Mutations in a nanobody designed against RidA

The target was the bacterial enamine deaminase RidA.

Target sequence: MNEAELNAGLCATPQYRYADRLGDRLFVAGQVPLDSHGHLVGPQDPGAQALQCLRNLEQLLAVHEFQVKDIRQLVVYVIGDQASLSAAWSAVAGWFGGQVPPATLLGVAGLGYVGQLVEIDATVIKA

Starting nanobody, numbered sequentially along the chain: QVQLVETGGGLVQAGGSLRLSCAASGRSISFYTIAWFRQAPGTEREFVALIFGSGRTKYADSVKGRFVISRDNDKNMAYLQMNSLKSEDTAIYYCGANEVTSPDFSYSESDFKYWGQGTQVTVSS

Structure prediction before any mutation:
């Protein structure tokens, strides 16, 4: 785990690296909807969970001296029906102000944390 | 639900600067698109600036180059730095928030669900 990430208010990841920087690229773990205390944000609310994932991504980028404009691709994983997919997507689209980088939206059977409905992966490269 | 409180208004001479603050409570500001609107006597509330979750900003033409919107998620605050103030900037300034944002914004007050009480800015000549 990285002390700068913890000091920025990201949840601890004691068993894996949250990010790994190699030159102009940042390899990131999938973003999960936990706050700095490890509590799930937005129970049963895929839109709120998507927003927390994006907030965590933004903080992780800032810690490693990257910017939101450096996000080159997203993958959005959602547990649930079409309404859940639509709610998560609406939150992502709104967060980007309608200018989402290339993205994939997928329905999945399960995610890693209890109550987790959304996870967001990103490809991050400085121009 | 989020509650918003504006501060930092006051009397300032033309050419001067003010920084408005919008303090959020109840929920993290990171869940919202934040905007500043203003209303002069006898007029409708008009758009000033907004900041999306991603940090992308938009400004009314009348304030471009003079005003800067920003936010600080750690402090749960948004800001409007107002420089080179003019008498026509005199208004009550409102902070608004929208947690569900359509990509096709009209930038009208109807796009924002949560509002503060406003703070008066008066620019004297």
């Amino acid at each position: 785990m990285n002390e700068a990430e913890l000091n920025a208010g990201l949840c601890a990841t004691p068993q894996y690296r949250y990010a790994d920087r190699l030159g102009d690229r940042l390899f990131v773990a999938g973003q999960v909807p936990l706050d700095s205390h490890g509590h799930l944000v937005g129970p049963q609310d895929p839109g709120a969970q998507a927003l927390q994932c994006l907030r965590n991504l933004e903080q992780l980028l800032a810690v490693h001296e990257f910017q939101v404009k450096d996000i080159r691709q997203l993958v959005v994983y959602v547990i649930g029906d079409q309404a859940s997919l639509s709610a998560a997507w609406s939150a992502v689209a709104g967060w980007f102000g309608g200018q989402v980088p290339p993205a994939t939206l997928l329905g999945v059977a399960g995610l890693g944390y209890v109550g987790q409905l959304v996870e967001i992966d990103a490809t991050v490269i400085k121009a | 639900q989020v509650q918003l409180v504006e501060t930092g208004g006051g009397l300032v001479q033309a050419g001067g600067s003010l920084r408005l603050s919008c303090a959020a409570s109840g929920r993290s500001i990171s869940f919202y698109t934040i905007a500043w609107f203003r209303q002069a006597p006898g007029t409708e509330r008009e758009f000033v600036a907004l900041i999306f979750g991603s940090g992308r900003t938009k400004y009314a033409d009348s304030v471009k180059g003079r005003f800067v919107i920003s936010r600080d998620n750690d402090k749960n605050m948004a800001y409007l730095q107002m420089n080179s103030l003019k008498s026509e900037d005199t208004a009550i300034y409102y902070c608004g928030a929208n947690e569900v944002t359509s990509p096709d914004f009209s930038y009208s007050e109807s796009d924002f669900k949560y509002w503060g009480q406003g703070t008066q800015v008066t620019v004297s000549s």

All structures and binding effects here were computed rather than measured, so experiments might show otherwise.

Trial 1. The F31R, R56L and T101I variant was predicted to lose much of its affinity for the target. In the starting binder, Phe31 of CDR1 packed against target Val41, Leu51 and Gln52, Arg56 of CDR2 hydrogen-bonded to the target's Gly97 backbone and lay against Gln99, and Thr101 of CDR3 grazed target Ser90. The variant could not be placed reliably. A charge on a largely nonpolar patch and the loss of a hydrogen-bond donor were both plausible causes, and the starting design remained the running best.

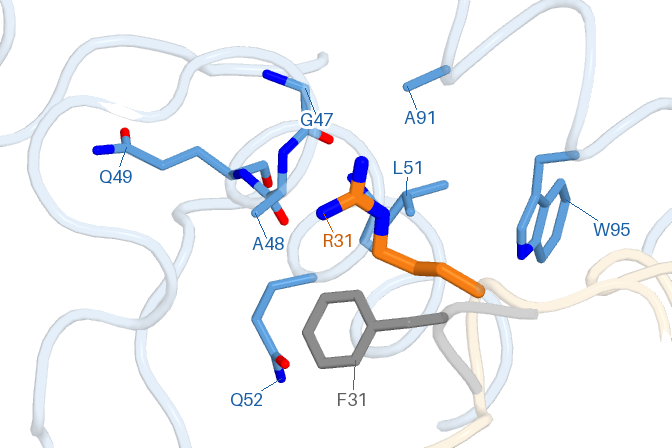
F31R near target Leu51 and Gln52, overlaid on the earlier pose, with the old side chain gray, the new one orange and target residues blue. In every panel, a dashed line is a polar contact in that particular model; the discussion ignores those that don't recur across predictions.

Trial 2. Against the running best, the S54V variant lost heavily on predicted affinity. Binder Ser54, in CDR2, had hydrogen-bonded to the backbone of target Trp95 through both its backbone and its hydroxyl, while packing against Trp95 and Phe96. With valine, no dependable binding geometry emerged, perhaps because a branched side chain did not fit so near the target's main chain.

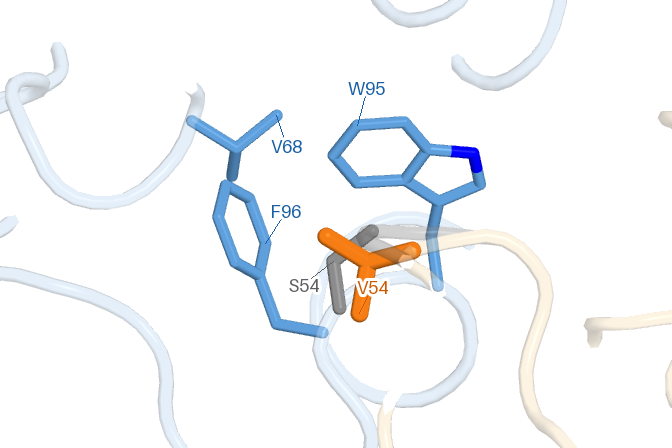
S54V beside target Val68, Trp95 and Phe96.

Trial 3. With F52G swapped in, the nanobody ended up a far weaker binder in the model. Its CDR2 residue Phe52 had rested on Gly97 in a target loop, where the absence of a side chain lets a ring approach the backbone. Removing the ring probably cost this packing and loosened CDR2, and the variant's position on the target was uncertain.

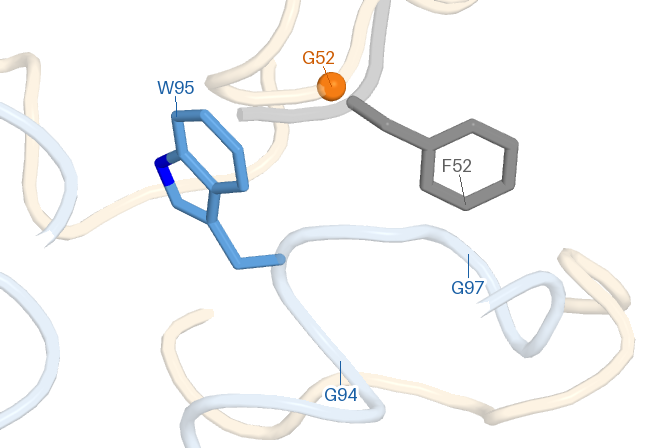
F52G near target Gly94, Trp95 and Gly97, overlaid on the earlier pose.

Trial 4. When the binder underwent G53R and V100I, its complex was predicted to form far less readily. Gly53 in CDR2 had shared a backbone hydrogen bond with target Trp95, and Val100 in CDR3 had only brushed target Ser90. No credible pose was found. A long, charged arginine at so close an approach was the likelier problem, although the mutations were not separated.

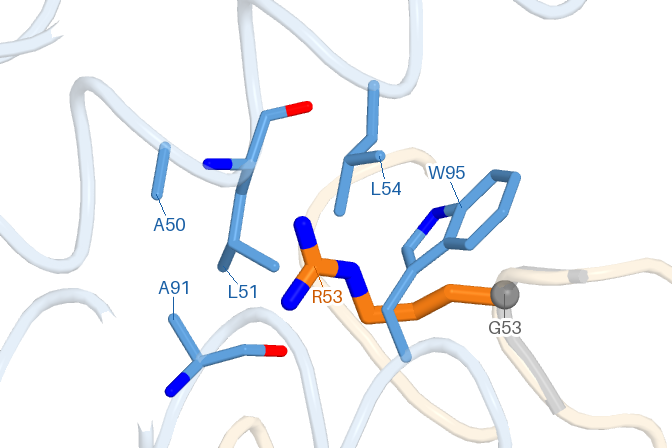
G53R near target Leu51, Leu54 and Trp95, overlaid on the earlier pose.

Trial 5. Under S28M, S30P and P103L, modelled binding was severely impaired. In CDR1, Ser30 had hydrogen-bonded to and packed against Arg55 on a target helix, which Ser28 scarcely reached; Pro103 in CDR3 had lightly touched target Ala93. The variant had no well-defined placement. Proline at 30 removed the hydroxyl and restricted the backbone, which may have mattered, but any of the mutations could have contributed.

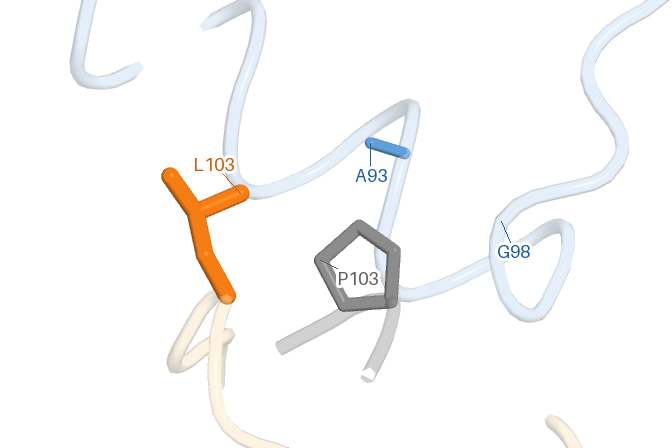
P103L near target Ala93 and Gly98, overlaid on the earlier pose.

Trial 6. S54G left predicted affinity higher, and the variant became the running best. Gly54 kept the backbone hydrogen bond to target Trp95 but gave up serine's side-chain bond and packing. Binder Phe105, in CDR3, now packed on target Gly98, while the bond from binder Gly53 to Trp95 and a salt bridge from framework Arg71 to target Glu58 disappeared. A gain despite these losses suggested that even serine had crowded the site, and that glycine let the loops settle differently.

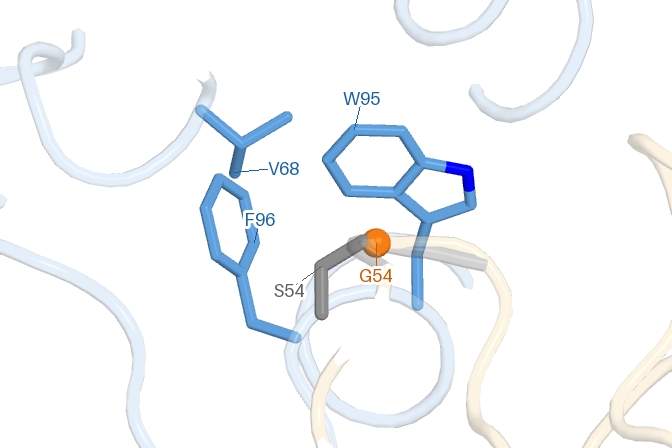
S54G beside target Val68, Trp95 and Phe96.

Trial 7. The F31Y variant was predicted to gain affinity and was carried forward. Binder Phe31 had packed on target Leu51 and Gln52, whereas Tyr31 packed only on Leu51. An aromatic ring thus still covered the nonpolar leucine, but the added hydroxyl had no identified partner, and the contacts did not explain the gain.

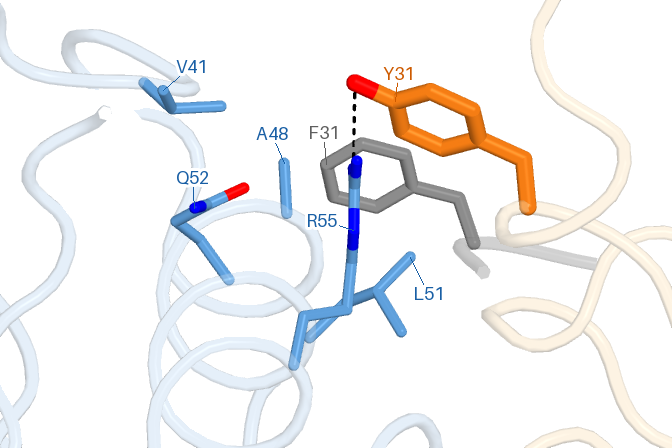
F31Y among target Val41, Leu51, Gln52 and Arg55.

Trial 8. Against the running best, the S30K, Y31Q and T101Y variant lost by a wide margin on computed affinity. Binder Ser30 had bonded to target Arg55, Tyr31 had covered Leu51, and Thr101 had come to rest on Gly47. The model could not dock the variant with confidence. Lysine near a like charge, the loss of the ring at 31 and added bulk at 101 were all possible liabilities.

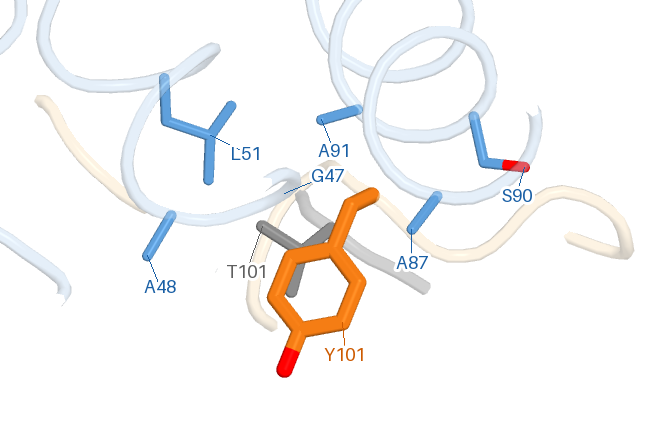
T101Y near target Gly47, Ser90 and Ala91.

Trial 9. Swapping in P103G gave a weaker predicted binder, which was set aside. At this stage binder Pro103 packed against Ser90 and Gly94 on a target helix, whereas glycine barely reached Gly94. The lost packing, possibly together with a more flexible CDR3, offered a reasonable explanation.

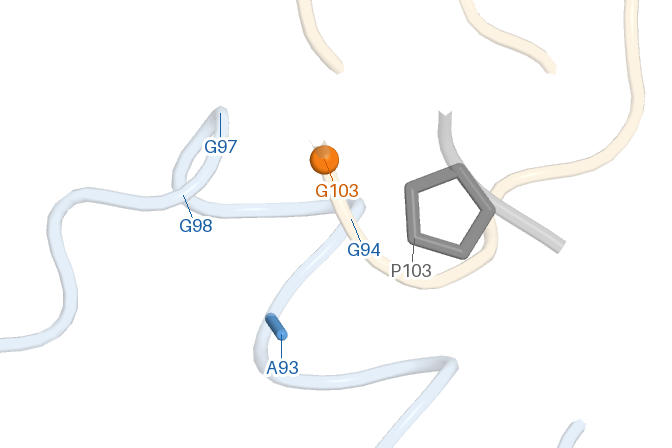
P103G near target Ala93, Gly94 and Gly97, with the old binder overlaid on the new pose.

Trial 10. With I29L, F52Y and V100I, the complex was expected to form more readily, and all of them entered the running best. Binder residue 29, in CDR1, had no persistent target contact before or after. Tyr52 lay on target Gly97 as phenylalanine had, and Ile100 occupied the same largely nonpolar patch of target Leu51, Gly94 and Trp95 as valine. These conservative changes kept their partners, so the contacts did not reveal the source of the gain.

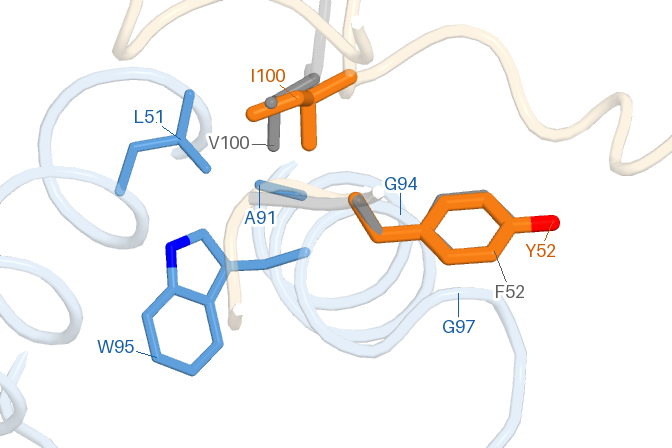
V100I and F52Y with target Leu51, Gly94, Trp95 and Gly97.

Trial 11. Under P103G, tested again on this new background, predicted binding was roughly preserved. Binder Pro103 no longer had a stable contact with the target, and glycine only skimmed target Ser90 and Gly94. Unlike in trial 9, there was apparently little packing to lose. The running best kept its proline.

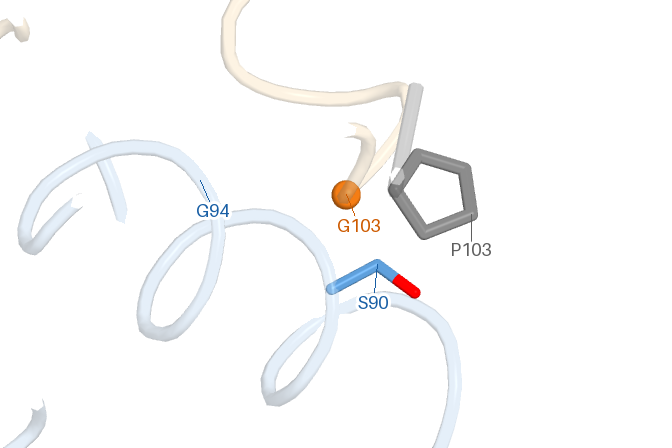
P103G beside target Ser90 and Gly94.

Trial 12. G54R appeared to leave affinity far lower in the model. Binder Gly54 had held its backbone hydrogen bond to target Trp95, but the arginine variant had no trustworthy pose. As with valine, the likely difficulty was a lack of room where the two main chains met.

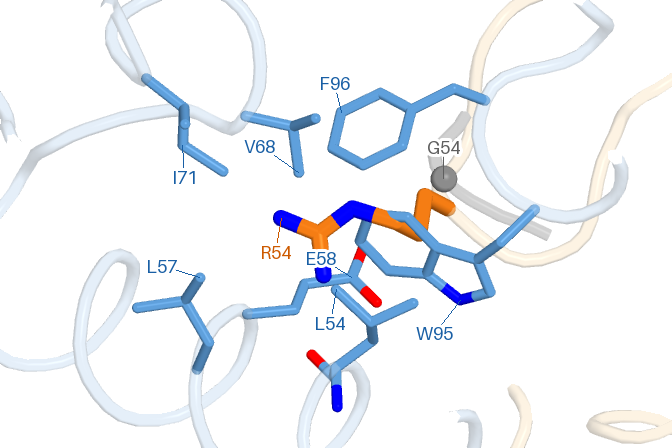
G54R near target Glu58, Val68, Trp95 and Phe96, overlaid on the earlier pose.

Trial 13. The I100Y variant was predicted to suffer a large loss of affinity. Binder Ile100 had packed on target Leu51, Gly94 and Trp95, and tyrosine retained only Gly94. Elsewhere in CDR3, Thr101 lost its contact with target Ala91, and Phe105 came away from Gly97 and Gly98. The ring was probably too large for a site suited to a compact aliphatic group, and displaced the loop.

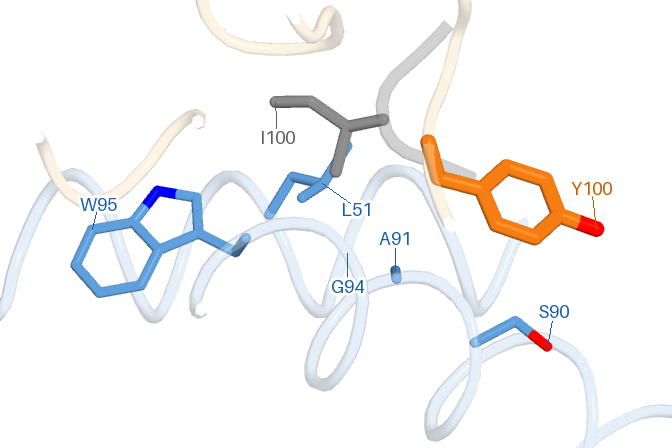
I100Y among target Leu51, Ala91, Gly94 and Trp95.

Trial 14. Against the running best, the G54T variant lost badly on predicted affinity. The backbone bond from binder Gly54 to target Trp95 gave way to an unresolved pose. Threonine has serine's hydroxyl but valine's branching, so the result again pointed to size as the constraint: glycine was preferred, serine tolerated, and every larger residue tried was disfavored.

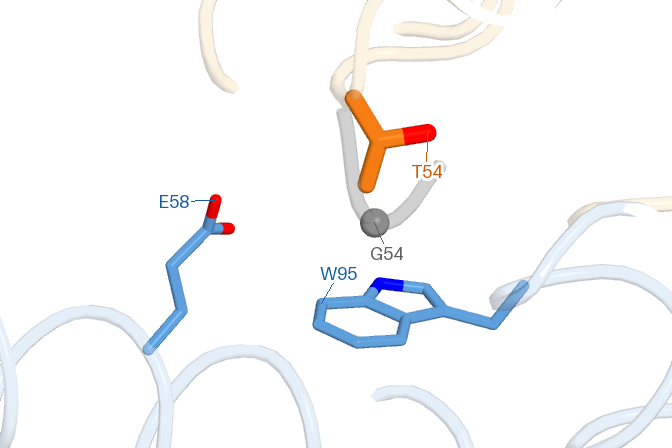
G54T beside target Glu58 and Trp95.

Trial 15. With S30E, T33I and T101K swapped in, the nanobody ended up a much weaker predicted binder. Binder Glu30 replaced serine's hydrogen bond to target Arg55 with a salt bridge and still packed against it. However, Ile33 in CDR1 lost threonine's faint contact with target Gly94, Lys101 traded packing on Ala91 for a glancing contact with Ser90, and Phe105 left Gly98. The salt bridge did not rescue a variant whose CDR3 packing had weakened, and its own effect remained unknown.

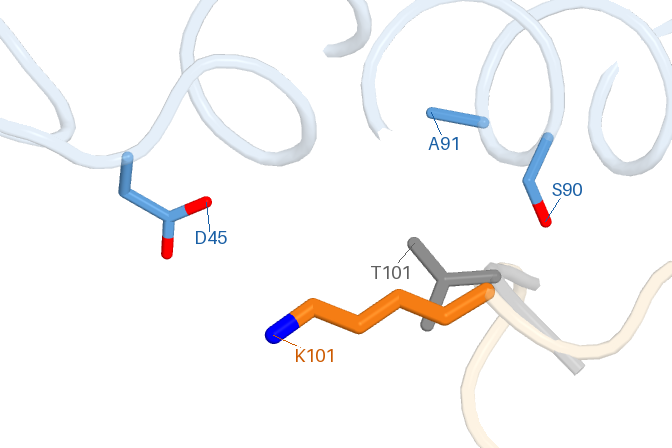
T101K near target Asp45, Ser90 and Ala91.

Trial 16. When the binder underwent P103G and Y107D, its complex was predicted to form more readily, and the variant became the running best. Gly103 just touched target Ser90, where proline had made no lasting contact, and CDR3 residue 107 had no steady target partner in either form. Because P103G alone had been about neutral on this background, the gain seemed to require Asp107, alone or with Gly103. The contacts did not account for it, though an effect on loop shape or overall charge was possible.

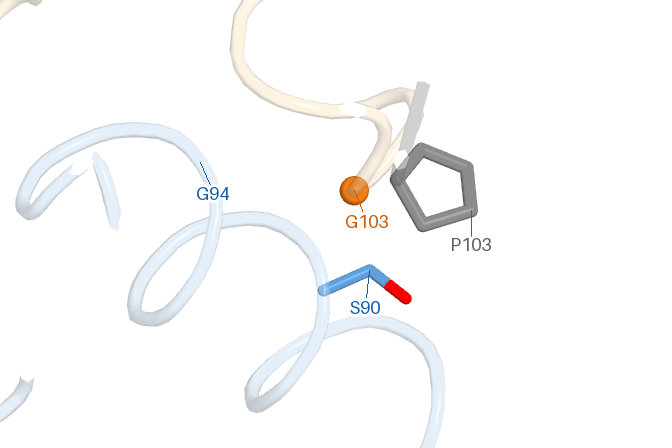
P103G with target Ser90 and Gly94.

Trial 17. Under I100V, modelled binding was essentially preserved, and isoleucine was retained. Binder Val100 packed on target Leu51, Gly94 and Trp95, as isoleucine had, and also on Ala91. Either branched aliphatic residue evidently suited the patch, hinting that the gain in trial 10 owed more to I29L or F52Y.

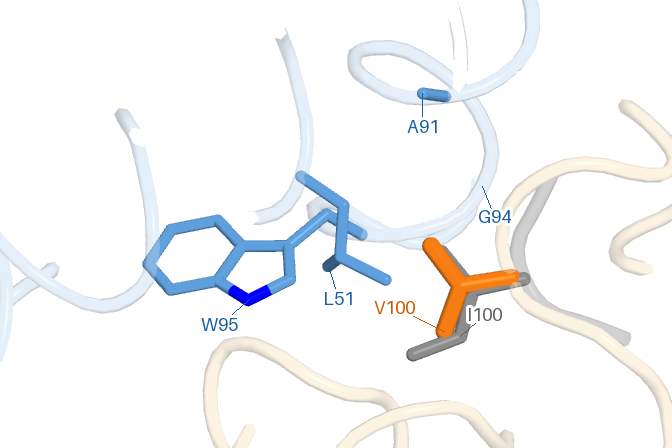
I100V among target Leu51, Ala91, Gly94 and Trp95.

The best design overall came from trial 16 and carried I29L, F31Y, F52Y, S54G, V100I, P103G and Y107D. It was predicted to bind far better than the starting nanobody, with a confidently modelled interface.

Final sequence: QVQLVETGGGLVQAGGSLRLSCAASGRSLSYYTIAWFRQAPGTEREFVALIYGGGRTKYADSVKGRFVISRDNDKNMAYLQMNSLKSEDTAIYYCGANEITSGDFSDSESDFKYWGQGTQVTVSS

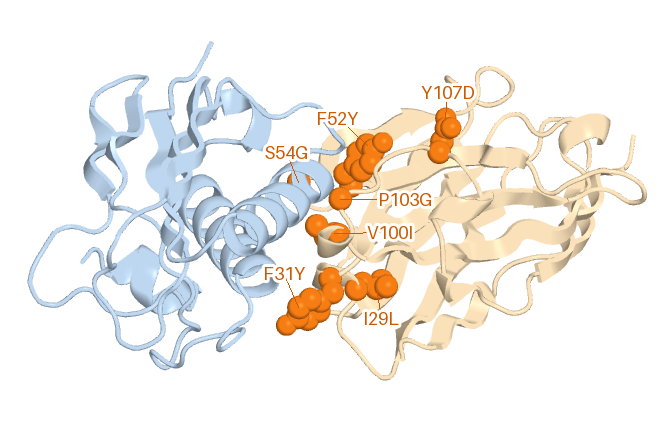
The whole final complex, with the target pale blue, the binder pale orange and side chains that differ from the start shown as orange spheres.

The predictions favored a binder that fitted closely against the target helices bearing Leu51 and Trp95 and the adjoining Gly97 to Gln99 loop. They preferred glycine at binder position 54, bonded backbone to backbone with target Trp95, and isoleucine or valine at 100, against Leu51, Gly94 and Trp95. Aromatic rings supplied further packing: binder Tyr31 on target Leu51, Tyr52 on Gly97, and Phe105 on Ala93, Gly97 and Gly98. Binder Ser30 hydrogen-bonded to target Arg55, Arg56 bonded to the Gly97 backbone and lay against Gln99, and the small Thr101 rested on Gly47, although none of these three was tested alone.

The predictions most clearly disfavored branched or long side chains at binder position 54, a bulky ring at 100 and removal of the ring at 52. Proline at 103 seemed worth keeping only while it packed on the target. Arginine at 53, nonaromatic residues at 31 and larger residues at 101 appeared only in combinations that fared poorly, which made them grounds for caution rather than established liabilities.